Side-chain edits at the interface of a nanobody with a fungal dehydrogenase domain

A binder at this site had to cover a largely helical surface on which glycine, alanine and threonine, which offer little to grip, lay among charged side chains that are costly to strip of water. The target was the Agaricomycetes protein annotated as phosphogluconate dehydrogenase NAD-binding putative C-terminal domain-containing protein, possibly a single domain of it. All structures and effects on binding described here were computed, not measured.

Target sequence: MSYAGLSKGITGLFITIILAAHANSPATSEALLQELNDSQPELLARIIRTVPAMIPKAYRWVGEMEEIAGFVGGGEGEIYQGMAKVFGRVEASVATGNDDVERLQEFVEAAKRRKGI

Starting nanobody (VHH): EVQLQASGGGLVQPGGSLRLSCAASGIVSRIHMTSWYRQAPGKQREVVATILSIGEIGYQDSVEGRFTISRDMAKNTVYLQMNSLKPEDTAVYFCNARDRDDEQTEYWGQGTQVTVSS

The two are predicted to dock like this:
């Protein structure tokens, strides 16, 4: 329970900030990618690996985040209610084919190009 | 088990509006996600809009801004408000629900015909 909350919570933070940066502006998205590449290359590598792998699994992770929210409880449990909403957004995008999944994939492809892979 | 009853279809002119209803009964706590699908003659069934039990909503790009999915928790009913209807929205519309614990288990309502024609 607790390890899944850490590992999947980290992926949820990646999704959240990638989509928020895109919604802000193309310049914000590029700055995020550049800063990760310069300052946090291991996190960028983790984004490249885990974000695409998560997309088809997001539907299962909604329920897992709700369970972790109940386990943590109280105000801190709201972190995991928020994570359930993040993965719910991905699930809804998979179901409808809307642009959110495409934007995540575009970020990952741009990240791969920066790393030469 | 969950039963779904879709209703609200009809004939409308281009630019018009319709509201579809998908009433759920049975063990409704099992519902994780409710979706509206549509199937035009000769085409594959496609998802139009979805709403998760946690409140997250998604739309197919072609209907975003024109269609609104919503729910009434007290009535266990999911609605699809369809505005600015176009001839290409003509289809049989189906509601679908997916089980909370078993992703492979789906429940389907009967179709309701929507026809957009002058």
């Amino acid at each position: 329970m607790s390890y899944a909350g850490l590992s999947k919570g980290i992926t949820g933070l990646f999704i959240t900030i990638i989509l928020a940066a895109h919604a802000n502006s193309p310049a914000t998205s590029e700055a995020l990618l550049q800063e990760l590449n310069d300052s946090q290359p291991e996190l960028l590598a983790r984004i490249i690996r885990t974000v695409p792998a998560m997309i088809p699994k997001a539907y299962r992770w909604v329920g897992e985040m709700e369970e972790i929210a109940g386990f943590v409880g109280g105000g801190e449990g709201e972190i995991y209610q928020g994570m359930a909403k993040v993965f719910g957004r991905v699930e809804a995008s998979v179901a409808t084919g809307n642009d959110d999944v495409e934007r995540l994939q575009e970020f990952v492809e741009a990240a791969k190009r920066r790393k030469g892979i | 088990e969950v039963q779904l009853q879709a209703s609200g279809g009809g004939l409308v002119q281009p630019g018009g509006s319709l509201r579809l209803s998908c009433a759920a009964s049975g063990i409704v706590s099992r519902i994780h996600m409710t979706s509206w699908y549509r199937q035009a003659p000769g085409k594959q069934r496609e998802v139009v809009a979805t709403i998760l039990s946690i409140g997250e909503i998604g739309y197919q790009d072609s209907v975003e801004g024109r269609f609104t999915i919503s729910r009434d928790m007290a009535k266990n009913t999911v609605y699809l408000q369809m505005n600015s209807l176009k001839p290409e929205d003509t289809a049989v519309y189906f509601c679908n629900a997916r089980d909370r614990d078993d992703e492979q288990t789906e429940y389907w309502g009967q179709g309701t015909q929507v026809t957009v024609s002058s």

Residues were numbered sequentially along each chain, not by an antibody scheme. Every edit was made in the binder, and each variant was compared with the parent sequence, the best design up to that point.

Y59S replaced a CDR2 tyrosine whose backbone formed a hydrogen bond with target T96. Predicted binding was essentially unchanged, and the edit was not kept. The serine only grazed target T96 and N98, suggesting that the aromatic ring had contributed little.

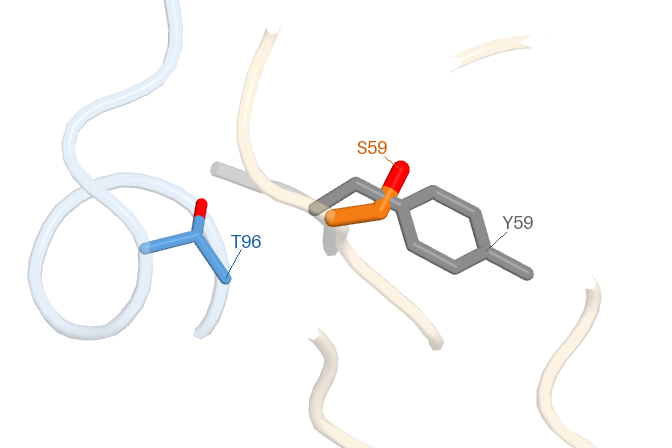
Y59S near target T96, with the old side chain in gray, the new one in orange and target residues in blue. These views use one predicted model apiece and draw its polar contacts as dashes; only those that persist from model to model count as bonds in the text.

M33R changed a CDR1 methionine that rested against target E91 and A95. The edit was predicted to strengthen binding, and the variant became the parent sequence. R33 formed a salt bridge with E91, while binder I54 lost contact with target E66. A positive partner probably suited the glutamate better than a nonpolar chain had.

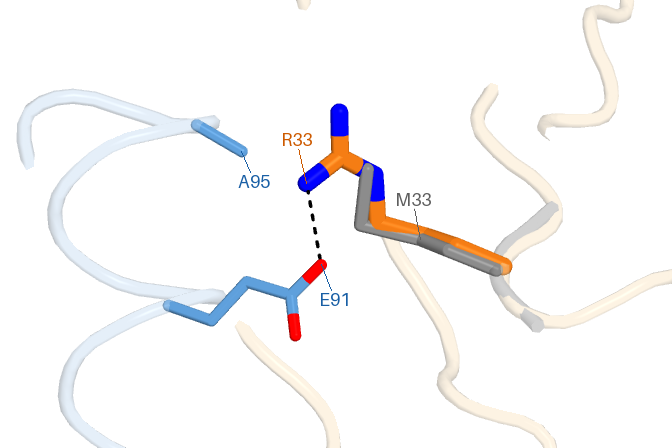
M33R with target E91 and A95.

In CDR2, T50V altered a threonine lying on target A92 and T96. This variant ranked better and was carried forward. Valine touched the same residues, although binder E56 lost contact with target K85. Because the edit swapped a hydroxyl for a methyl with little change in shape, the gain plausibly came from a less polar surface against the target's methyl groups.

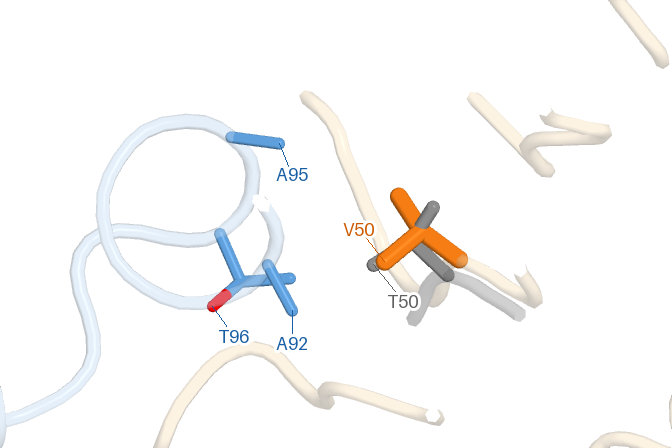
T50V with target A92, A95 and T96.

I54V shortened a CDR2 isoleucine that met target V62, A84 and, in some models, E66. The variant ranked about level with the parent sequence, which was retained. Valine touched V62 and E66 but not A84, and binder E56 regained target K85. The extra carbon of isoleucine appeared dispensable.

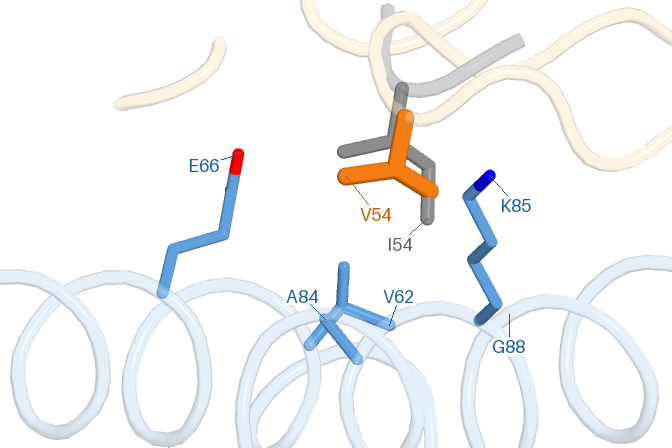
I54V with target V62, E66, A84, K85 and G88.

L52I+I54V combined that shortening with an edit to the CDR2 leucine lying over target G88 and E91. The pair was expected to enhance affinity, and both edits entered the parent sequence. I52 additionally reached target A92, while V54 contacted V62, E66, A84 and K85 and made a backbone hydrogen bond to K85. Binder V50 gained target A95, and binder E56 regained K85. Since I54V alone had been neutral, isoleucine at 52 probably seated the loop more closely, either by itself or together with the valine.

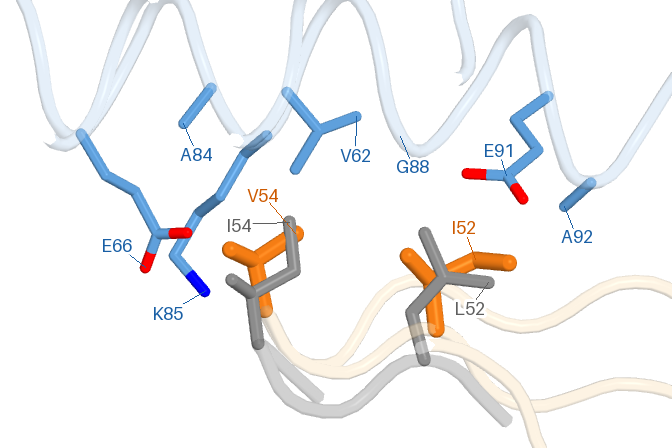
L52I+I54V with target V62, E66, A84, K85, G88, E91 and A92.

I52L+E103D restored leucine where isoleucine covered target G88, E91 and A92, and shortened a CDR3 glutamate that touched and hydrogen-bonded to target Y59. The result was a poorer predicted binder and was discarded. D103 preserved both interactions with the tyrosine, but L52 no longer reached A92, and binder V50 and V54 lost target A95 and A84, respectively. These losses pointed to position 52, though the pair could not separate the edits.

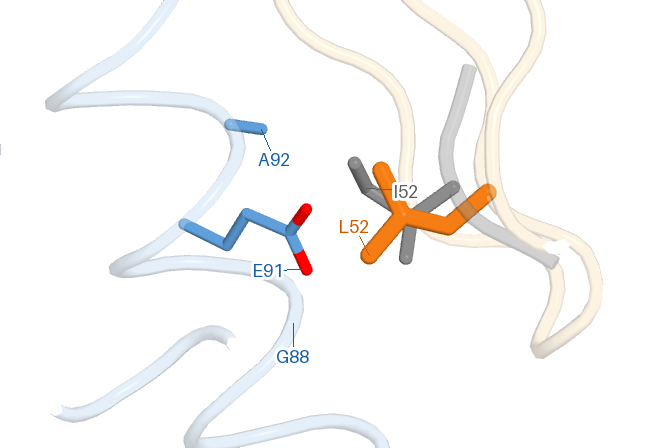
The I52L edit with target G88, E91 and A92.

Y59H+D102E changed the binder tyrosine, by then only brushing target T96 and N98, and a CDR3 aspartate with no consistent target contact. The variant ranked better and replaced the parent sequence. H59 remained marginal, and E102 found no lasting partner. Binder Q104 came to rest on target Y59, while binder E103 lost its contact and hydrogen bond there. The contacts did not explain the gain, and neither edit could be credited individually.

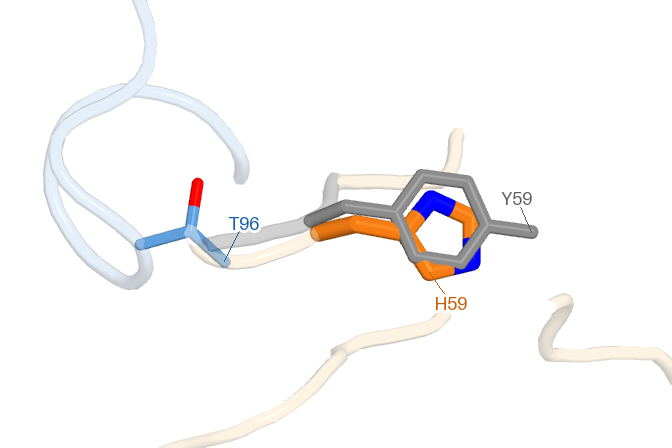
The binder's Y59H edit near target T96.

I52L was then made alone, again removing the isoleucine from target G88, E91 and A92. It was predicted to weaken binding, so I52 stayed. Leucine missed A92, and binder V54 lost its packing against target A84 and K85. As the two side chains are isomers, shape was the likely cause: branching next to the backbone seemed to fit this shallow surface and help position neighboring residues.

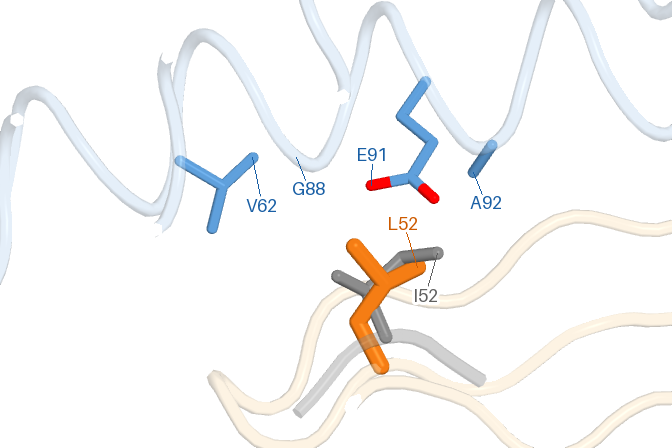
I52L with target V62, G88, E91 and A92.

V50A+E56D trimmed two CDR2 residues, the valine on target A92, A95 and T96 and the glutamate along target K85, G88 and R89. Affinity was expected to fall sharply, and neither edit was adopted. A50 made only glancing contact with A95 and T96, whereas D56 kept all three neighbors and added a hydrogen bond to the R89 backbone. Lost nonpolar contact at position 50 was a plausible cause, but the shorter acid may also have contributed.

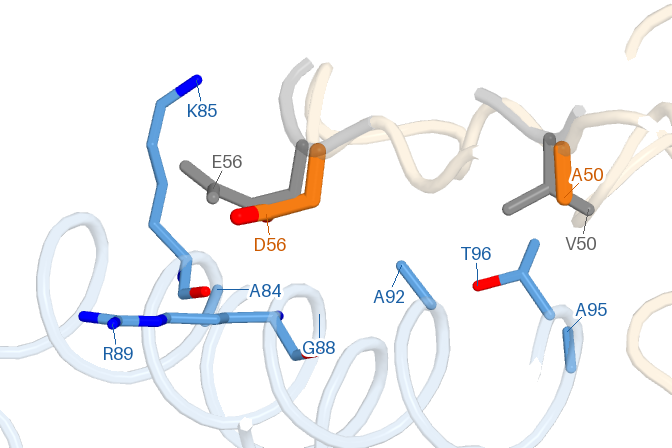
V50A+E56D with target A84, K85, G88, R89, A92, A95 and T96.

S53F+G58P altered two CDR2 residues at the fringe of the interface, a serine near target V62 and E66 and a glycine near target A92, T96 and N98. This variant ranked far worse and was dropped. It could not be placed reliably on the target, so no new contacts could be assigned. The phenyl ring might have crowded the interface, or proline might have distorted the backbone.

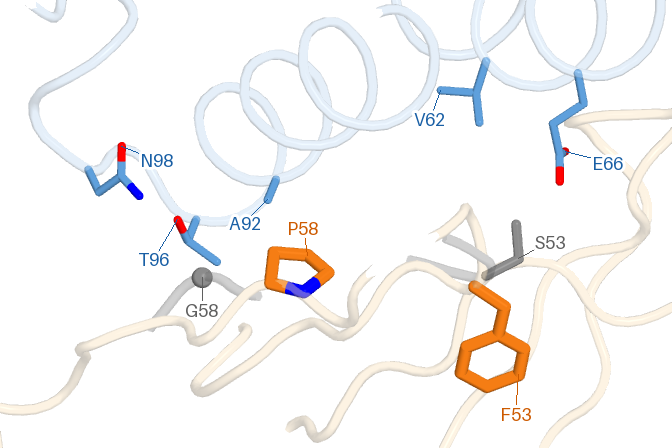
S53F+G58P laid onto the parent sequence's pose, with target V62, E66, A92, T96 and N98.

E56Y put an aromatic ring in place of the glutamate beside target K85, G88 and R89. It was predicted to weaken binding substantially and was not retained. Tyrosine touched G88, R89 and A92 but not K85, and binder I52 lost A92. A salt bridge appeared between binder E102 and target R60, while one between binder R100 and target E66 disappeared. The ring may have displaced I52 from part of its footing.

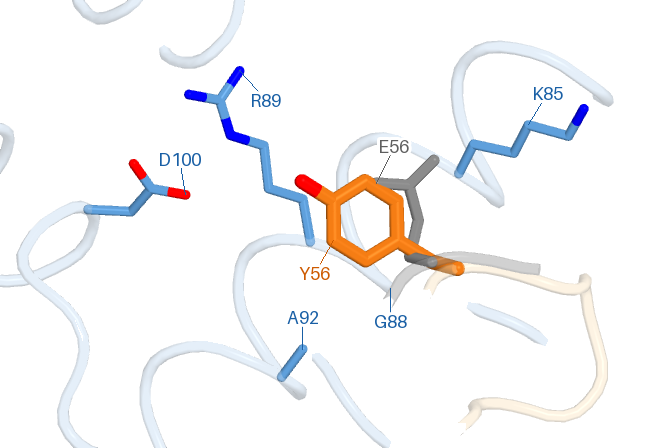
E56Y with target K85, G88, R89, A92 and D100.

E56F replaced the same glutamate, next to target K85, G88 and R89, with a ring lacking the hydroxyl. It too was a much poorer predicted binder, and E56 remained. Phenylalanine likewise exchanged K85 for A92, which binder I52 again lost. The shared pattern implicated the bulky ring, or the loss of a flexible polar chain, rather than the tyrosine hydroxyl.

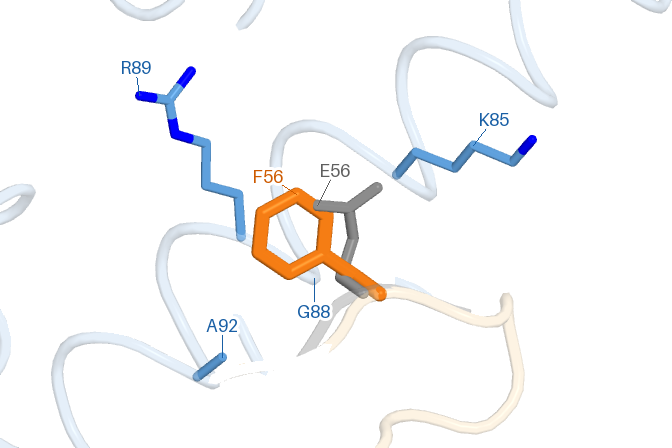
E56F with target K85, G88, R89 and A92.

I57V shortened a CDR2 isoleucine that only skimmed target A92. No appreciable change in affinity was expected, and the parent sequence stood. Valine was equally peripheral, consistent with a side chain that carried little of the interface.

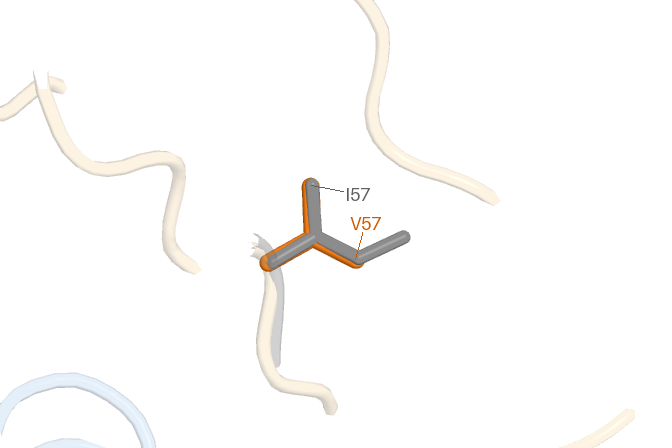
I57V, with no target residue near enough to be drawn.

G58P was examined by itself, at the glycine loosely adjoining target A92, T96 and N98. The variant ranked far worse and was set aside. Again no dependable bound arrangement emerged. Proline restricts the backbone and removes an amide hydrogen, either of which could have disrupted the strand leaving CDR2. This edit was sufficient for a large predicted loss, leaving the effect of S53F unknown.

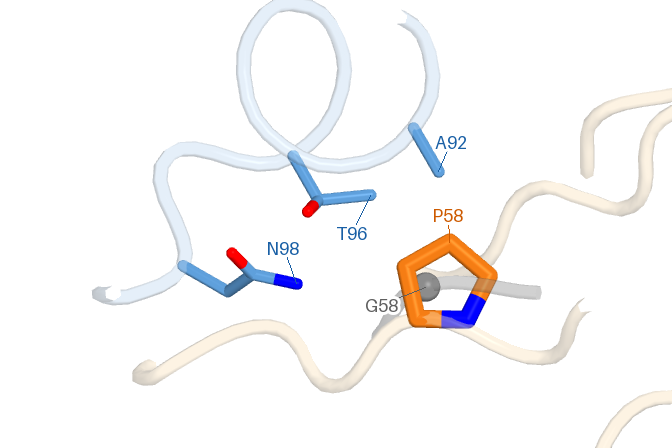
G58P laid onto the parent sequence's pose, with target A92, T96 and N98.

I52Y+V54Y enlarged the isoleucine on target G88, E91 and A92 and the valine among target V62, E66, A84 and K85. The pair was expected to reduce affinity greatly and was not carried forward. The position of the binder became too uncertain to define contacts. Two large rings probably exceeded the space that compact side chains had filled, although their separate effects were unresolved.

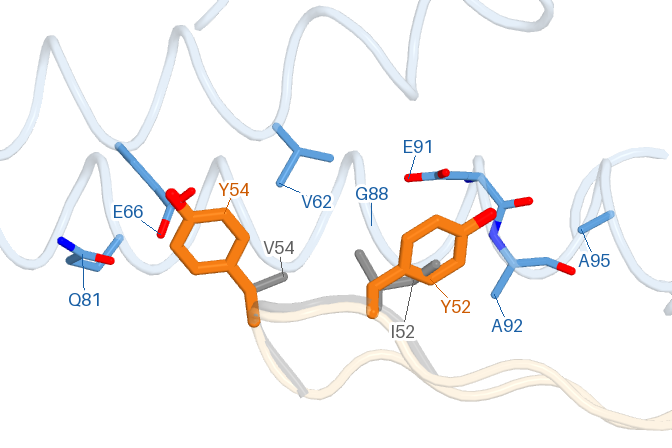
I52Y+V54Y laid onto the parent sequence's pose, with target V62, E66, Q81, G88, E91, A92 and A95.

V50I+H59N lengthened the valine on target A92, A95 and T96 and replaced the histidine lightly touching target T96 and N98. A far poorer predicted binder resulted, and the parent sequence was kept. The nanobody shifted on the target, leaving I50 and N59 in faint contact with target V94 and P56, respectively, and taking binder I52 off A92. Because position 59 had accepted dissimilar residues, crowding at 50 seemed the likelier cause, but this was not isolated.

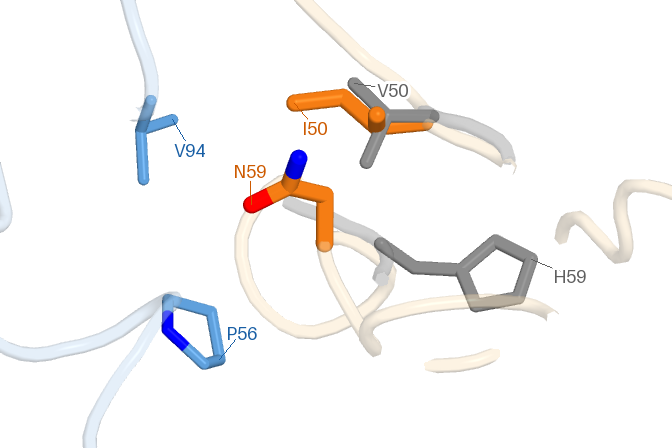
V50I+H59N with target P56 and V94, the earlier binder laid onto the new pose.

E56Q removed the charge from the glutamate flanked by target K85, G88 and R89. Predicted binding stayed about the same, and the edit was not adopted. Glutamine kept all three contacts and formed a hydrogen bond to the K85 backbone. Despite the two basic neighbors, length and polar character therefore appeared to matter more than negative charge.

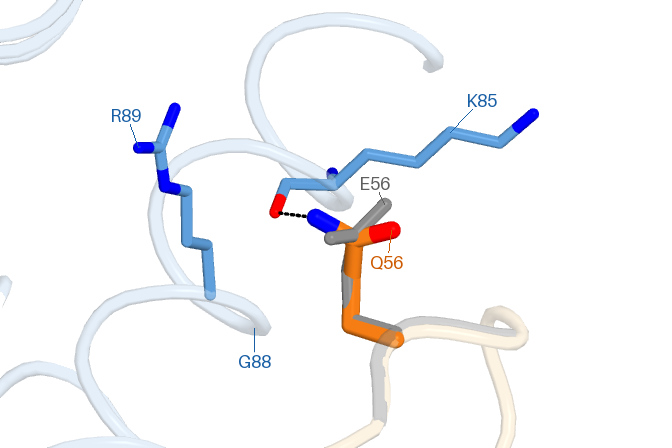
E56Q with target K85, G88 and R89.

The best design overall carried M33R+T50V+L52I+I54V+Y59H+D102E. It ranked far better than the starting nanobody, and its interface was predicted with confidence.

Final sequence: EVQLQASGGGLVQPGGSLRLSCAASGIVSRIHRTSWYRQAPGKQREVVAVIISVGEIGHQDSVEGRFTISRDMAKNTVYLQMNSLKPEDTAVYFCNARDRDEEQTEYWGQGTQVTVSS

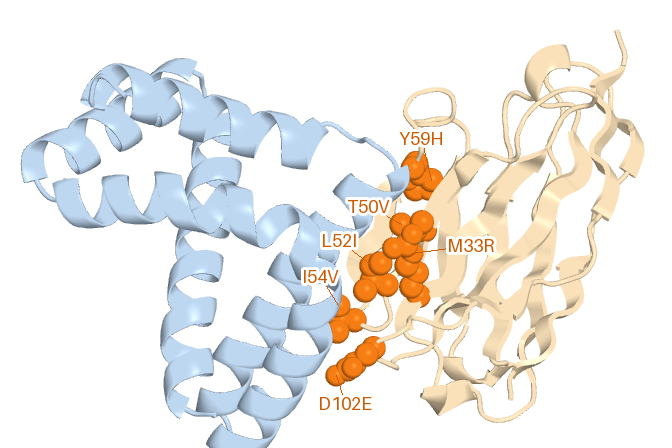
The final complex, with the target in pale blue, the binder in pale orange and side chains that differ from the start as orange spheres.

The predictions favored compact, branched, nonpolar CDR2 side chains against the target helices: V50 on A92, A95 and T96, I52 on G88, E91 and A92, and V54 among V62, E66, A84 and K85. Around this core they favored arginine at binder position 33, paired with target E91, and glutamate or glutamine at 56, beside target K85 and R89. The final model also had binder H32 hydrogen-bonded to E91, binder R100 bridging to target E66 and binder Q104 on target Y59, although these were never varied; nor was binder D61, which remained near the like charge of target D99. Binder positions 57 and 59 appeared more tolerant. The predictions argued against leucine at 52, aromatic rings at 56 and proline at 58 and, on the weaker evidence of paired edits, against resizing V50 or placing tyrosines at 52 and 54.